Designing a minibinder for the 6-N-hydroxylaminopurine resistance protein

This site on the bacterial 6-N-hydroxylaminopurine resistance protein poses a problem of competing with water. Its loops and short helices carry many charged side chains and only a few nonpolar ones, and a polar group buried by a binder needs a partner to replace the water it gives up.

Target sequence: MSRTDSNGMNAEVVAVCTSTGGVPKHPVDWAEVRADGLVGDGHDHEKHRRPHRAVCIQDVELLEELRAEGFAVAPGVIGENLTVRGLHVQKAAPGDRLQFDGGPLLELSEPRKPCYVLDKIDARLQAAVAGRCGYLARVIEPGRLYAGQQISLTRAAGGVHT

Starting design, a 90-residue minibinder: MDRREAFREAVRSPGAREEARRILERALAEARRVEDPAQAWAVYELAFGGLRKESPEAARAIGVDGEPDEPPTLKDLREYWEYLLEILDE

Predicted structure:
């Protein structure tokens, strides 16, 4: 029996981030996630109308690249709810699912586009994250999120992956 | 592209600067008055809808010449408009 089919990736939650409204967000110890997003994250009525954008996910590796490029970013600073390691969400496709160990089941919906609010962090940031601004997800099964939680990815059949 | 510099250039003329200031000051005053988060879209359109109509070069410079993908929050709007008004005061 061969073990070489493992890619060696260990996907895990690095940080769970919320704010009272918008950007930046900051790490918290844990959060419940429901159909309308993370409990404790800034809410308005518009999130109830867009369940496919309930959770925003970004790779910590991208944040590390941005810091190497001279940007002052850390988990949550560009507005993501979940900072993850070993997942590479920008290579995902709509329909891919993320099972968090003992926690929620999320389904990736679409790539995130950068927003004007990033300009107040660094005026070059929108351009710097174009095409790598993370991914949005809907909540299939609610649950609790926390740093160190393991993540299992299931690819959607026939999805487009880059 | 440095969007701060792009905005400053788009409003460099005194007329463009005054028009942008009028729009942003009115919208910021409304954003501070409104307490209901459900009103964030209406407040968003006061400034960014106004810029798209009256100062389209400014709207393009800061990337609000179309509809946003993420819903606005009152906090983000207040902070961003304060940021833009600071640029106008330079």
């Amino acid at each position: 029996m061969s073990r070489t089919d493992s890619n060696g990736m260990n996907a895990e939650v690095v940080a769970v981030c919320t704010s009272t409204g918008g950007v930046p967000k900051h790490p918290v110890d844990w959060a419940e996630v429901r159909a309308d997003g993370l409990v404790g994250d800034g809410h308005d009525h518009e999130k109830h109308r867009r369940p496919h954008r309930a959770v925003c996910i970004q790779d910590v590796e991208l944040l590390e690249e941005l810091r190497a490029e001279g940007f002052a970013v850390a988990p949550g600073v560009i507005g993501e709810n979940l900072t993850v390691r070993g997942l590479h969400v920008q290579k995902a496709a709509p329909g891919d699912r993320l099972q968090f160990d003992g926690g929620p089941l999320l389904e990736l919906s679409e790539p995130r586009k950068p927003c004007y609010v990033l300009d107040k962090i660094d005026a070059r940031l929108q351009a710097a994250v174009a095409g790598r601004c993370g991914y949005l997800a809907r909540v299939i099964e609610p649950g609790r999120l926390y740093a160190g939680q393991q993540i299992s990815l299931t690819r959607a059949a026939g999805g487009v992956h880059t | 592209m440095d969007r701060r510099e792009a905005f400053r250039e788009a409003v460099r003329s005194p007329g463009a600067r005054e028009e942008a200031r009028r729009i942003l000051e009115r919208a910021l005053a409304e954003a501070r008055r409104v307490e209901d988060p459900a009103q964030a879209w209406a407040v968003y359109e006061l400034a960014f809808g106004g810029l798209r109509k009256e100062s389209p070069e400014a709207a393009r410079a800061i990337g609000v010449d179309g509809e946003p993908d993420e819903p606005p929050t009152l906090k983000d709007l207040r902070e961003y408009w304060e940021y833009l008004l600071e640029i106008l005061d330079e």

Nothing here is measured: the structures are computed, and every effect on binding is a judgment drawn from how a structure prediction model rates the interface. A script chooses the edits, and each step is made on the best design so far and compared with it. Edits always refer to the binder.

Q: What does F48Y, in the binder's third helix, do?

A: The modelled interaction gets much weaker. Phe48 rests against target Tyr116, and with tyrosine in its place the model cannot position the binder reliably. The only addition is a hydroxyl, so the likely cause is a polar group with too little room or no partner. The edit is dropped.

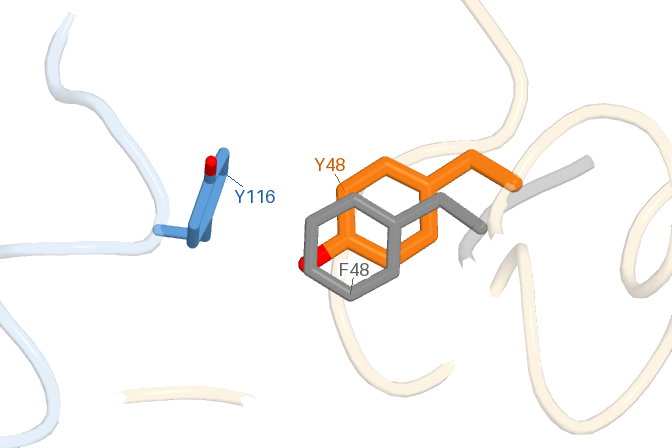
F48Y beside target Tyr116, with the old side chain gray, the new one orange and target residues blue. In every panel, a dashed line is a polar contact in that particular model; some don't hold up in repeat predictions, and the text doesn't count them.

Q: How do E70R and P71I fare together in the binder's long loop?

A: They are predicted to weaken binding greatly. Glu70 forms a salt bridge with target Arg112, and Pro71 lies against target Glu46; the variant has no dependable placement. Arginine may be repelled by this basic region, and removing proline may loosen the loop, but the two effects cannot be separated. Neither edit is kept.

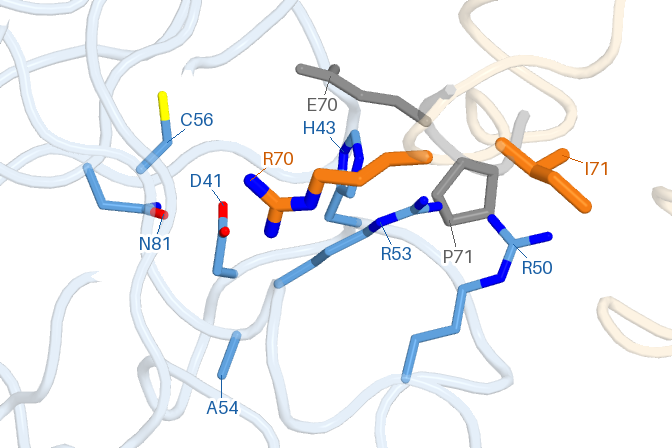
E70R and P71I with target Asp41, His43, Arg50, Arg53, Ala54, Cys56 and Asn81.

Q: What comes of L51M in the third helix?

A: Predicted binding is essentially unchanged. Neither leucine nor methionine makes a lasting contact with the target, and exchanging similar hydrophobic side chains probably disturbs little. Leu51 stays.

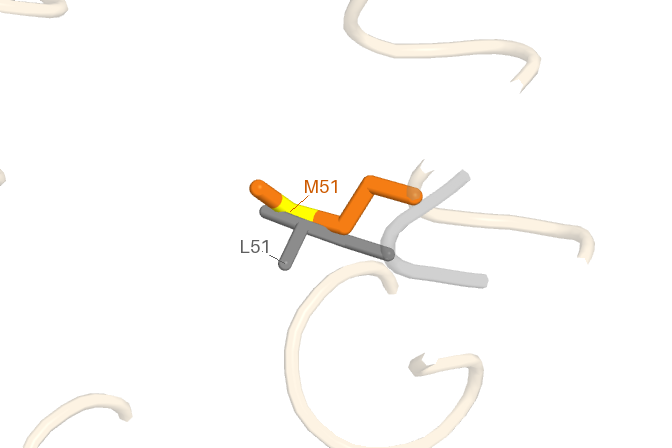
L51M, with no target residue near enough to draw.

Q: What about I62E in the fourth helix?

A: The variant is inferior by the score. Ile62 grazes target Tyr116, Asp119 and Gln126, while the glutamate version cannot be placed with any certainty. Putting an acid near target Asp119, where a hydrophobic side chain used to sit, is a plausible cause. Ile62 is retained.

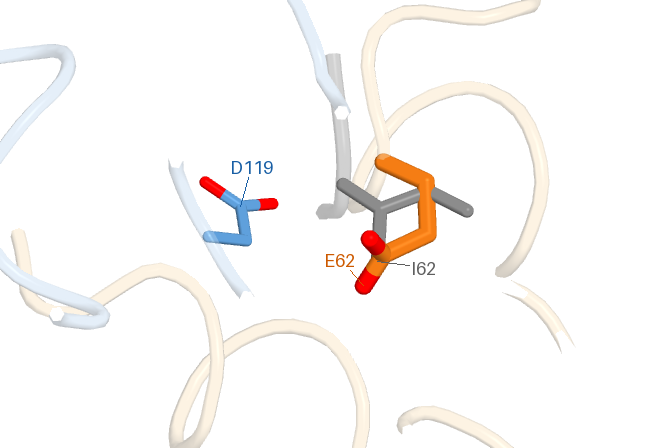
I62E next to target Asp119.

Q: How does W41G, in the third helix, affect the design?

A: Predicted binding stays about level. Trp41 lies against target Glu46 and hydrogen-bonds to it, and glycine gives up both contacts. Meanwhile binder Thr73 gains a hydrogen bond to the backbone of target Gly21. Either this compensates or the large ring contributes little. With no gain, the edit is not adopted.

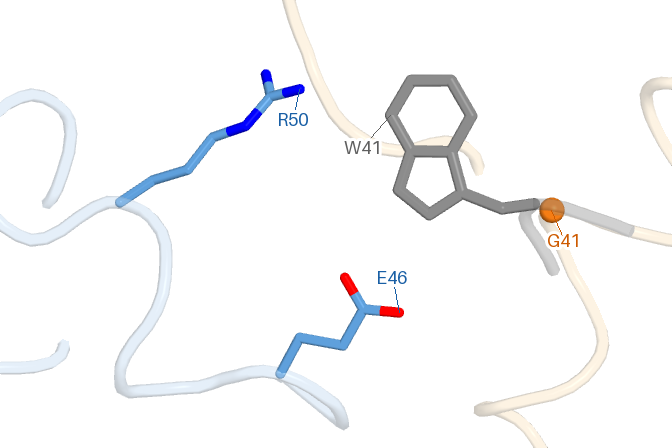
W41G with target Glu46 and Arg50.

Q: What happens with D69K in the long loop?

A: Predicted binding is sharply reduced. Asp69 makes a salt bridge with target Lys113, and its backbone hydrogen-bonds to target Arg50 and Arg53. With lysine, no trustworthy arrangement of the complex emerges. A positive charge among these basic residues probably turns attraction into repulsion, and Asp69 stays.

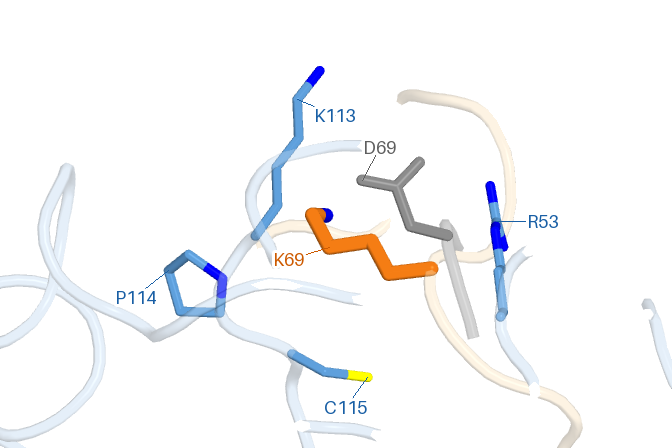
D69K with target Arg53, Lys113, Pro114 and Cys115.

Q: What results from R3S in the first helix with P68I in the long loop?

A: The modelled interaction gets much stronger, and this becomes the best design so far. Arg3 leans on target Asp119 and Gln126 and shares a backbone hydrogen bond with target Ala123. Serine keeps that bond, adds another to the Ala123 backbone and hydrogen-bonds to Asp119, so a small hydroxyl seems to suit the spot. Pro68 only brushes target Arg50, and Ile68 is similarly slight in its contact with target Arg53 and Tyr116.

Elsewhere, the backbones of binder Pro37 and Ile62 gain hydrogen bonds to target His45 and Gln126, respectively, although binder Asp69 now sits near the like charge of target Glu110. Both edits go forward, and the credit cannot be divided between them.

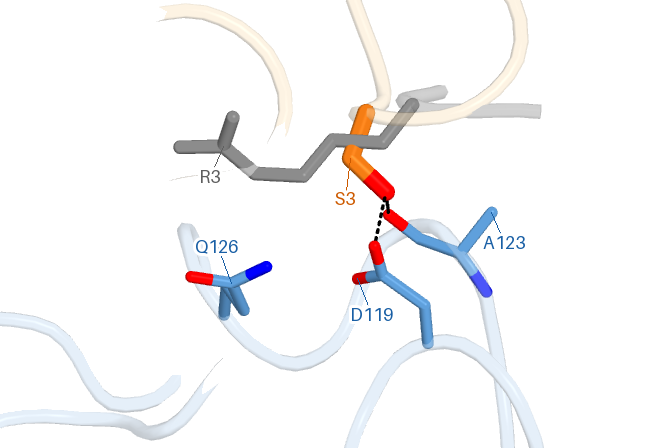
R3S with target Asp119, Ala123 and Gln126.

Q: What is the effect of A42D in the third helix?

A: It is predicted to strengthen binding, and it joins the best design so far. Neither alanine nor aspartate has a persistent target contact, and binder Pro37 loses its hydrogen bond to target His45, so the contacts do not explain the gain. Longer-range attraction to the target's basic loops is one possibility.

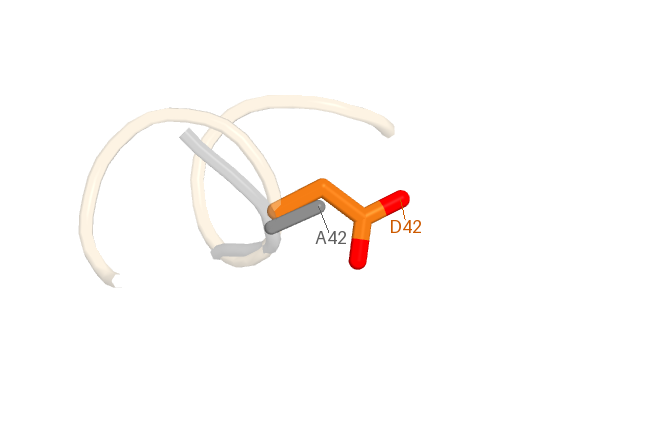
A42D, with no target residue within drawing range.

Q: Where does R4H, in the first helix, leave the design?

A: Predicted binding is reduced. Arginine and histidine both just skim target Ala123, so the interface offers no clear reason. Histidine generally favors helices less than arginine does, which might matter beside binder Ser3. Arg4 remains.

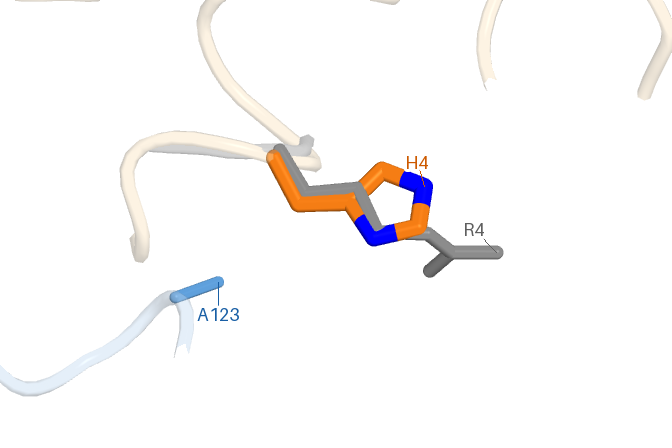
R4H near target Ala123.

Q: How about G63S, in the loop after the fourth helix, with Y83V in the fifth?

A: This pair is far inferior by the score. Gly63 lightly meets target Gln126, and Tyr83 lies against target Asp119 and Lys120; after the edits, the binder's position is uncertain. Valine lacks the ring's reach, and serine may resist a backbone shape that glycine allows. Either could be responsible, and both are discarded.

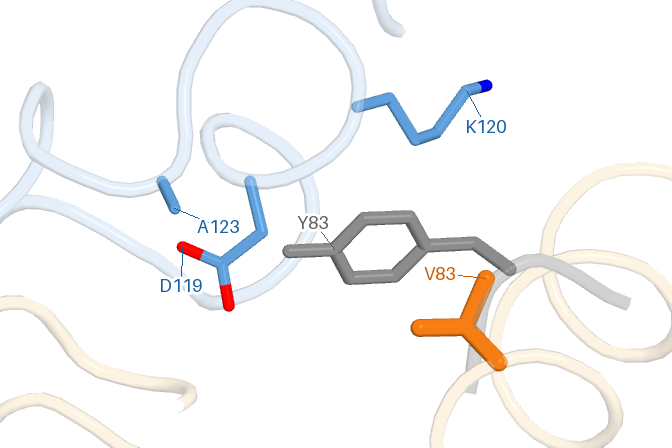
Y83V with target Asp119, Lys120 and Ala123.

Q: What follows from E67R and E70N in the long loop?

A: The modelled interaction weakens greatly. Glu67 has marginal contact with target Arg50 and Lys113, and arginine holds no contact at all. Asn70 loses the salt bridge to target Arg112 and merely grazes target Arg50 and Arg53. Binder Asp69 also loses its salt bridge and hydrogen bond to target Lys113. Together the edits probably strip too much negative charge from the loop, and neither is kept.

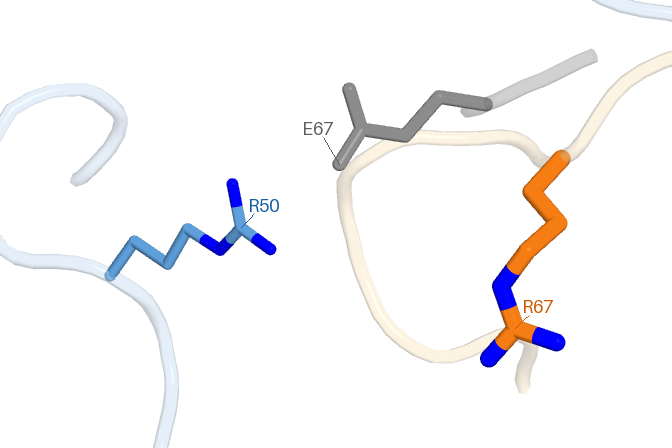
E67R beside target Arg50.

Q: What does E70G do on its own?

A: It is predicted to weaken binding. Glycine gives up the salt bridge to target Arg112 and only brushes target Arg50. Binder Asp69 takes over that bridge but loses contacts with target Arg53 and Lys113, while binder Ile68 settles against target Cys115. The rearrangement apparently falls short of replacing the acid, which fits both earlier variants lacking Glu70. The glutamate stays.

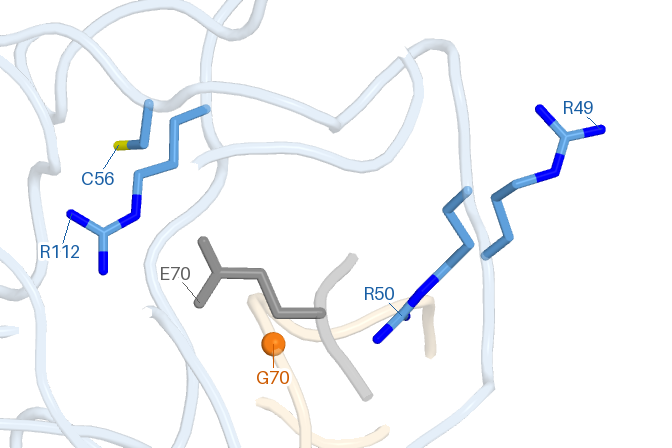
E70G with target Arg49, Arg50, Cys56 and Arg112.

Q: How does P37T, in the third helix, turn out?

A: The modelled interaction gets weaker. Pro37 makes a glancing contact with target Glu46, threonine makes no regular one, and binder Leu77 comes against target Tyr116. These small changes explain little, though proline may help define the start of its helix. Pro37 is retained.

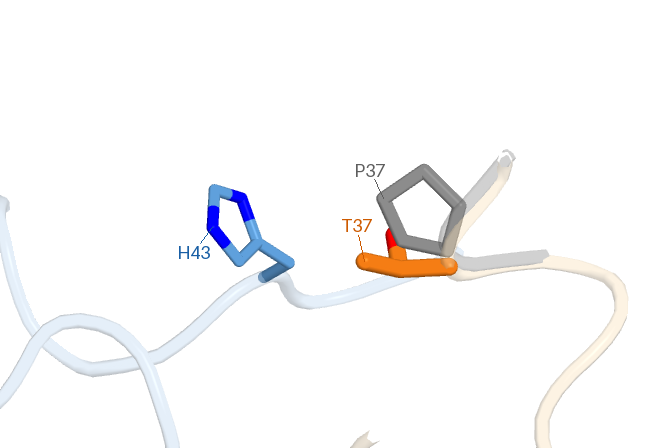
P37T near target His43.

Q: What about K75Y in the fifth helix?

A: Predicted binding is reduced. Lys75 sits against target Gly21 and close to the like charge of target Lys120. Tyrosine keeps the first contact and removes the apparent repulsion, so the contacts do not account for the result. The edit is set aside.

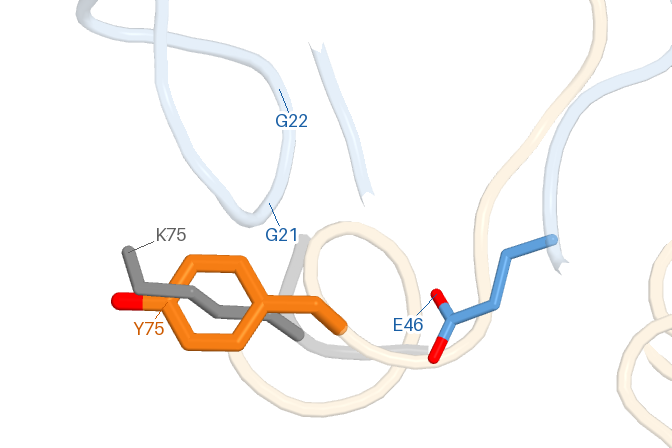
K75Y with target Gly21, Gly22 and Glu46.

Q: What happens when S3A in the first helix accompanies Y80L in the fifth?

A: The pair is predicted to weaken binding severely. Ser3 and Tyr80 both hydrogen-bond to target Asp119, and Tyr80 also lies against target Tyr116. The variant finds no convincing fit. Removing both hydroxyls may leave Asp119 short of partners, though neither edit is tested alone. Both are dropped.

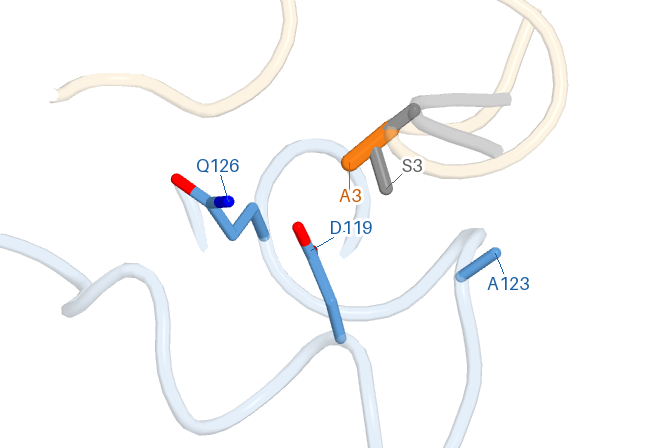
S3A, with the variant laid onto the earlier design's pose, beside target Asp119, Ala123 and Gln126.

Q: How do E67D in the long loop and Y80K in the fifth helix fare?

A: The result is inferior by the score. Asp67 turns a marginal contact into a salt bridge with target Arg53. Lys80 still touches target Tyr116 and replaces the hydrogen bond to target Asp119 with a salt bridge. The binder shifts, however, and its Asp69 trades a bridge with target Arg53 for one with target Arg112. The new charge pairs may not repay the lost aromatic ring, but the cause is not isolated. Neither edit goes forward.

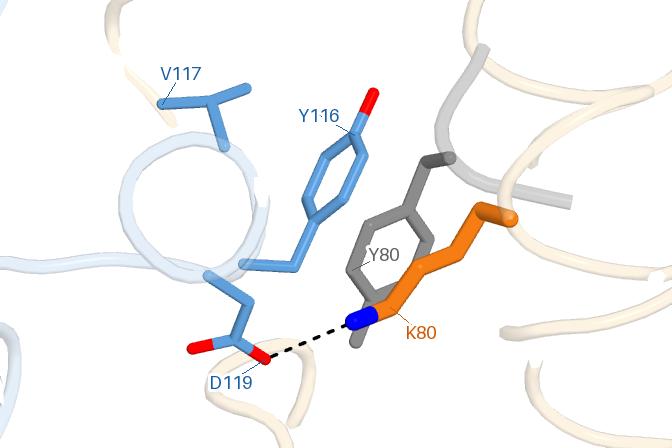
Y80K with target Tyr116, Val117 and Asp119.

Q: What comes of T73V in the long loop?

A: Predicted binding is improved, and the edit is kept. Thr73 touches target Gly21 and hydrogen-bonds to its backbone; valine, similar in shape, keeps only the touch. The binder shifts, its Ile62 gains a backbone hydrogen bond with target Tyr116, and its Glu67 and Ile68 engage target Arg53. Binder Asp69 loses its bridge to that arginine and its hydrogen bond to target Lys113, but moves clear of target Glu110. Releasing the threonine's hydrogen bond may allow a better overall fit.

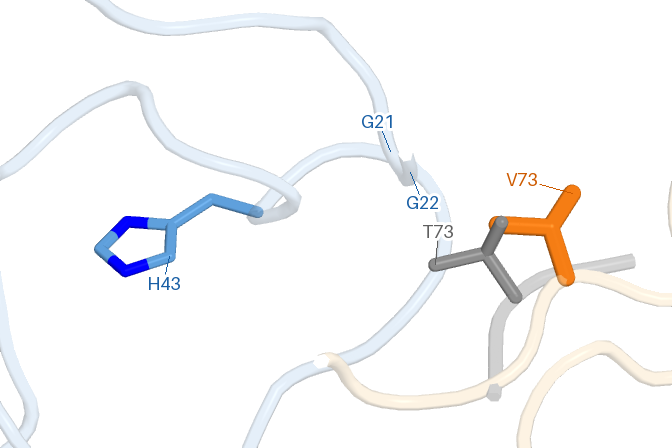
T73V with target Gly21, Gly22 and His43.

The best design overall carries R3S, A42D, P68I and T73V. It is far superior to the start by the score, and its interface is predicted with confidence.

Final sequence: MDSREAFREAVRSPGAREEARRILERALAEARRVEDPAQAWDVYELAFGGLRKESPEAARAIGVDGEIDEPPVLKDLREYWEYLLEILDE

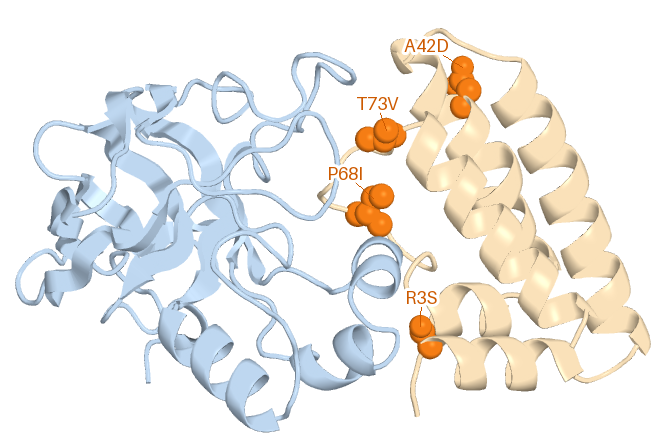
The whole final complex, with the target pale blue, the binder pale orange and side chains that differ from the start as orange spheres.

The predictions favor a binder that surrounds target Tyr116 with aromatic and hydrophobic side chains, here Tyr44, Phe48, Val64, Leu77 and Tyr80. Beside that patch, they favor hydroxyls for target Asp119, supplied by binder Ser3 and Tyr80, though the evidence comes from paired edits. Binder Asp76 offers an acid to target Lys120.

Against the target's basic loops, the predictions favor acids. In the final model, binder Glu67 pairs with target Arg50 and Arg53, binder Asp69 with target Arg112, and binder Glu70 with target Lys25 and Arg49. These partners change as the binder shifts, so the loop's negative charge may matter more than any particular pairing. Nonpolar valine is preferred to threonine at binder position 73, against target Gly21, and aspartate to alanine at position 42, despite having no direct contact.

The predictions argue against adding positive charge to the acidic loop or removing Glu70, against a hydroxyl on binder Phe48, and against an acid at binder position 62. They also favor leaving binder Arg4, Pro37 and Lys75 in place, for reasons the contacts do not reveal.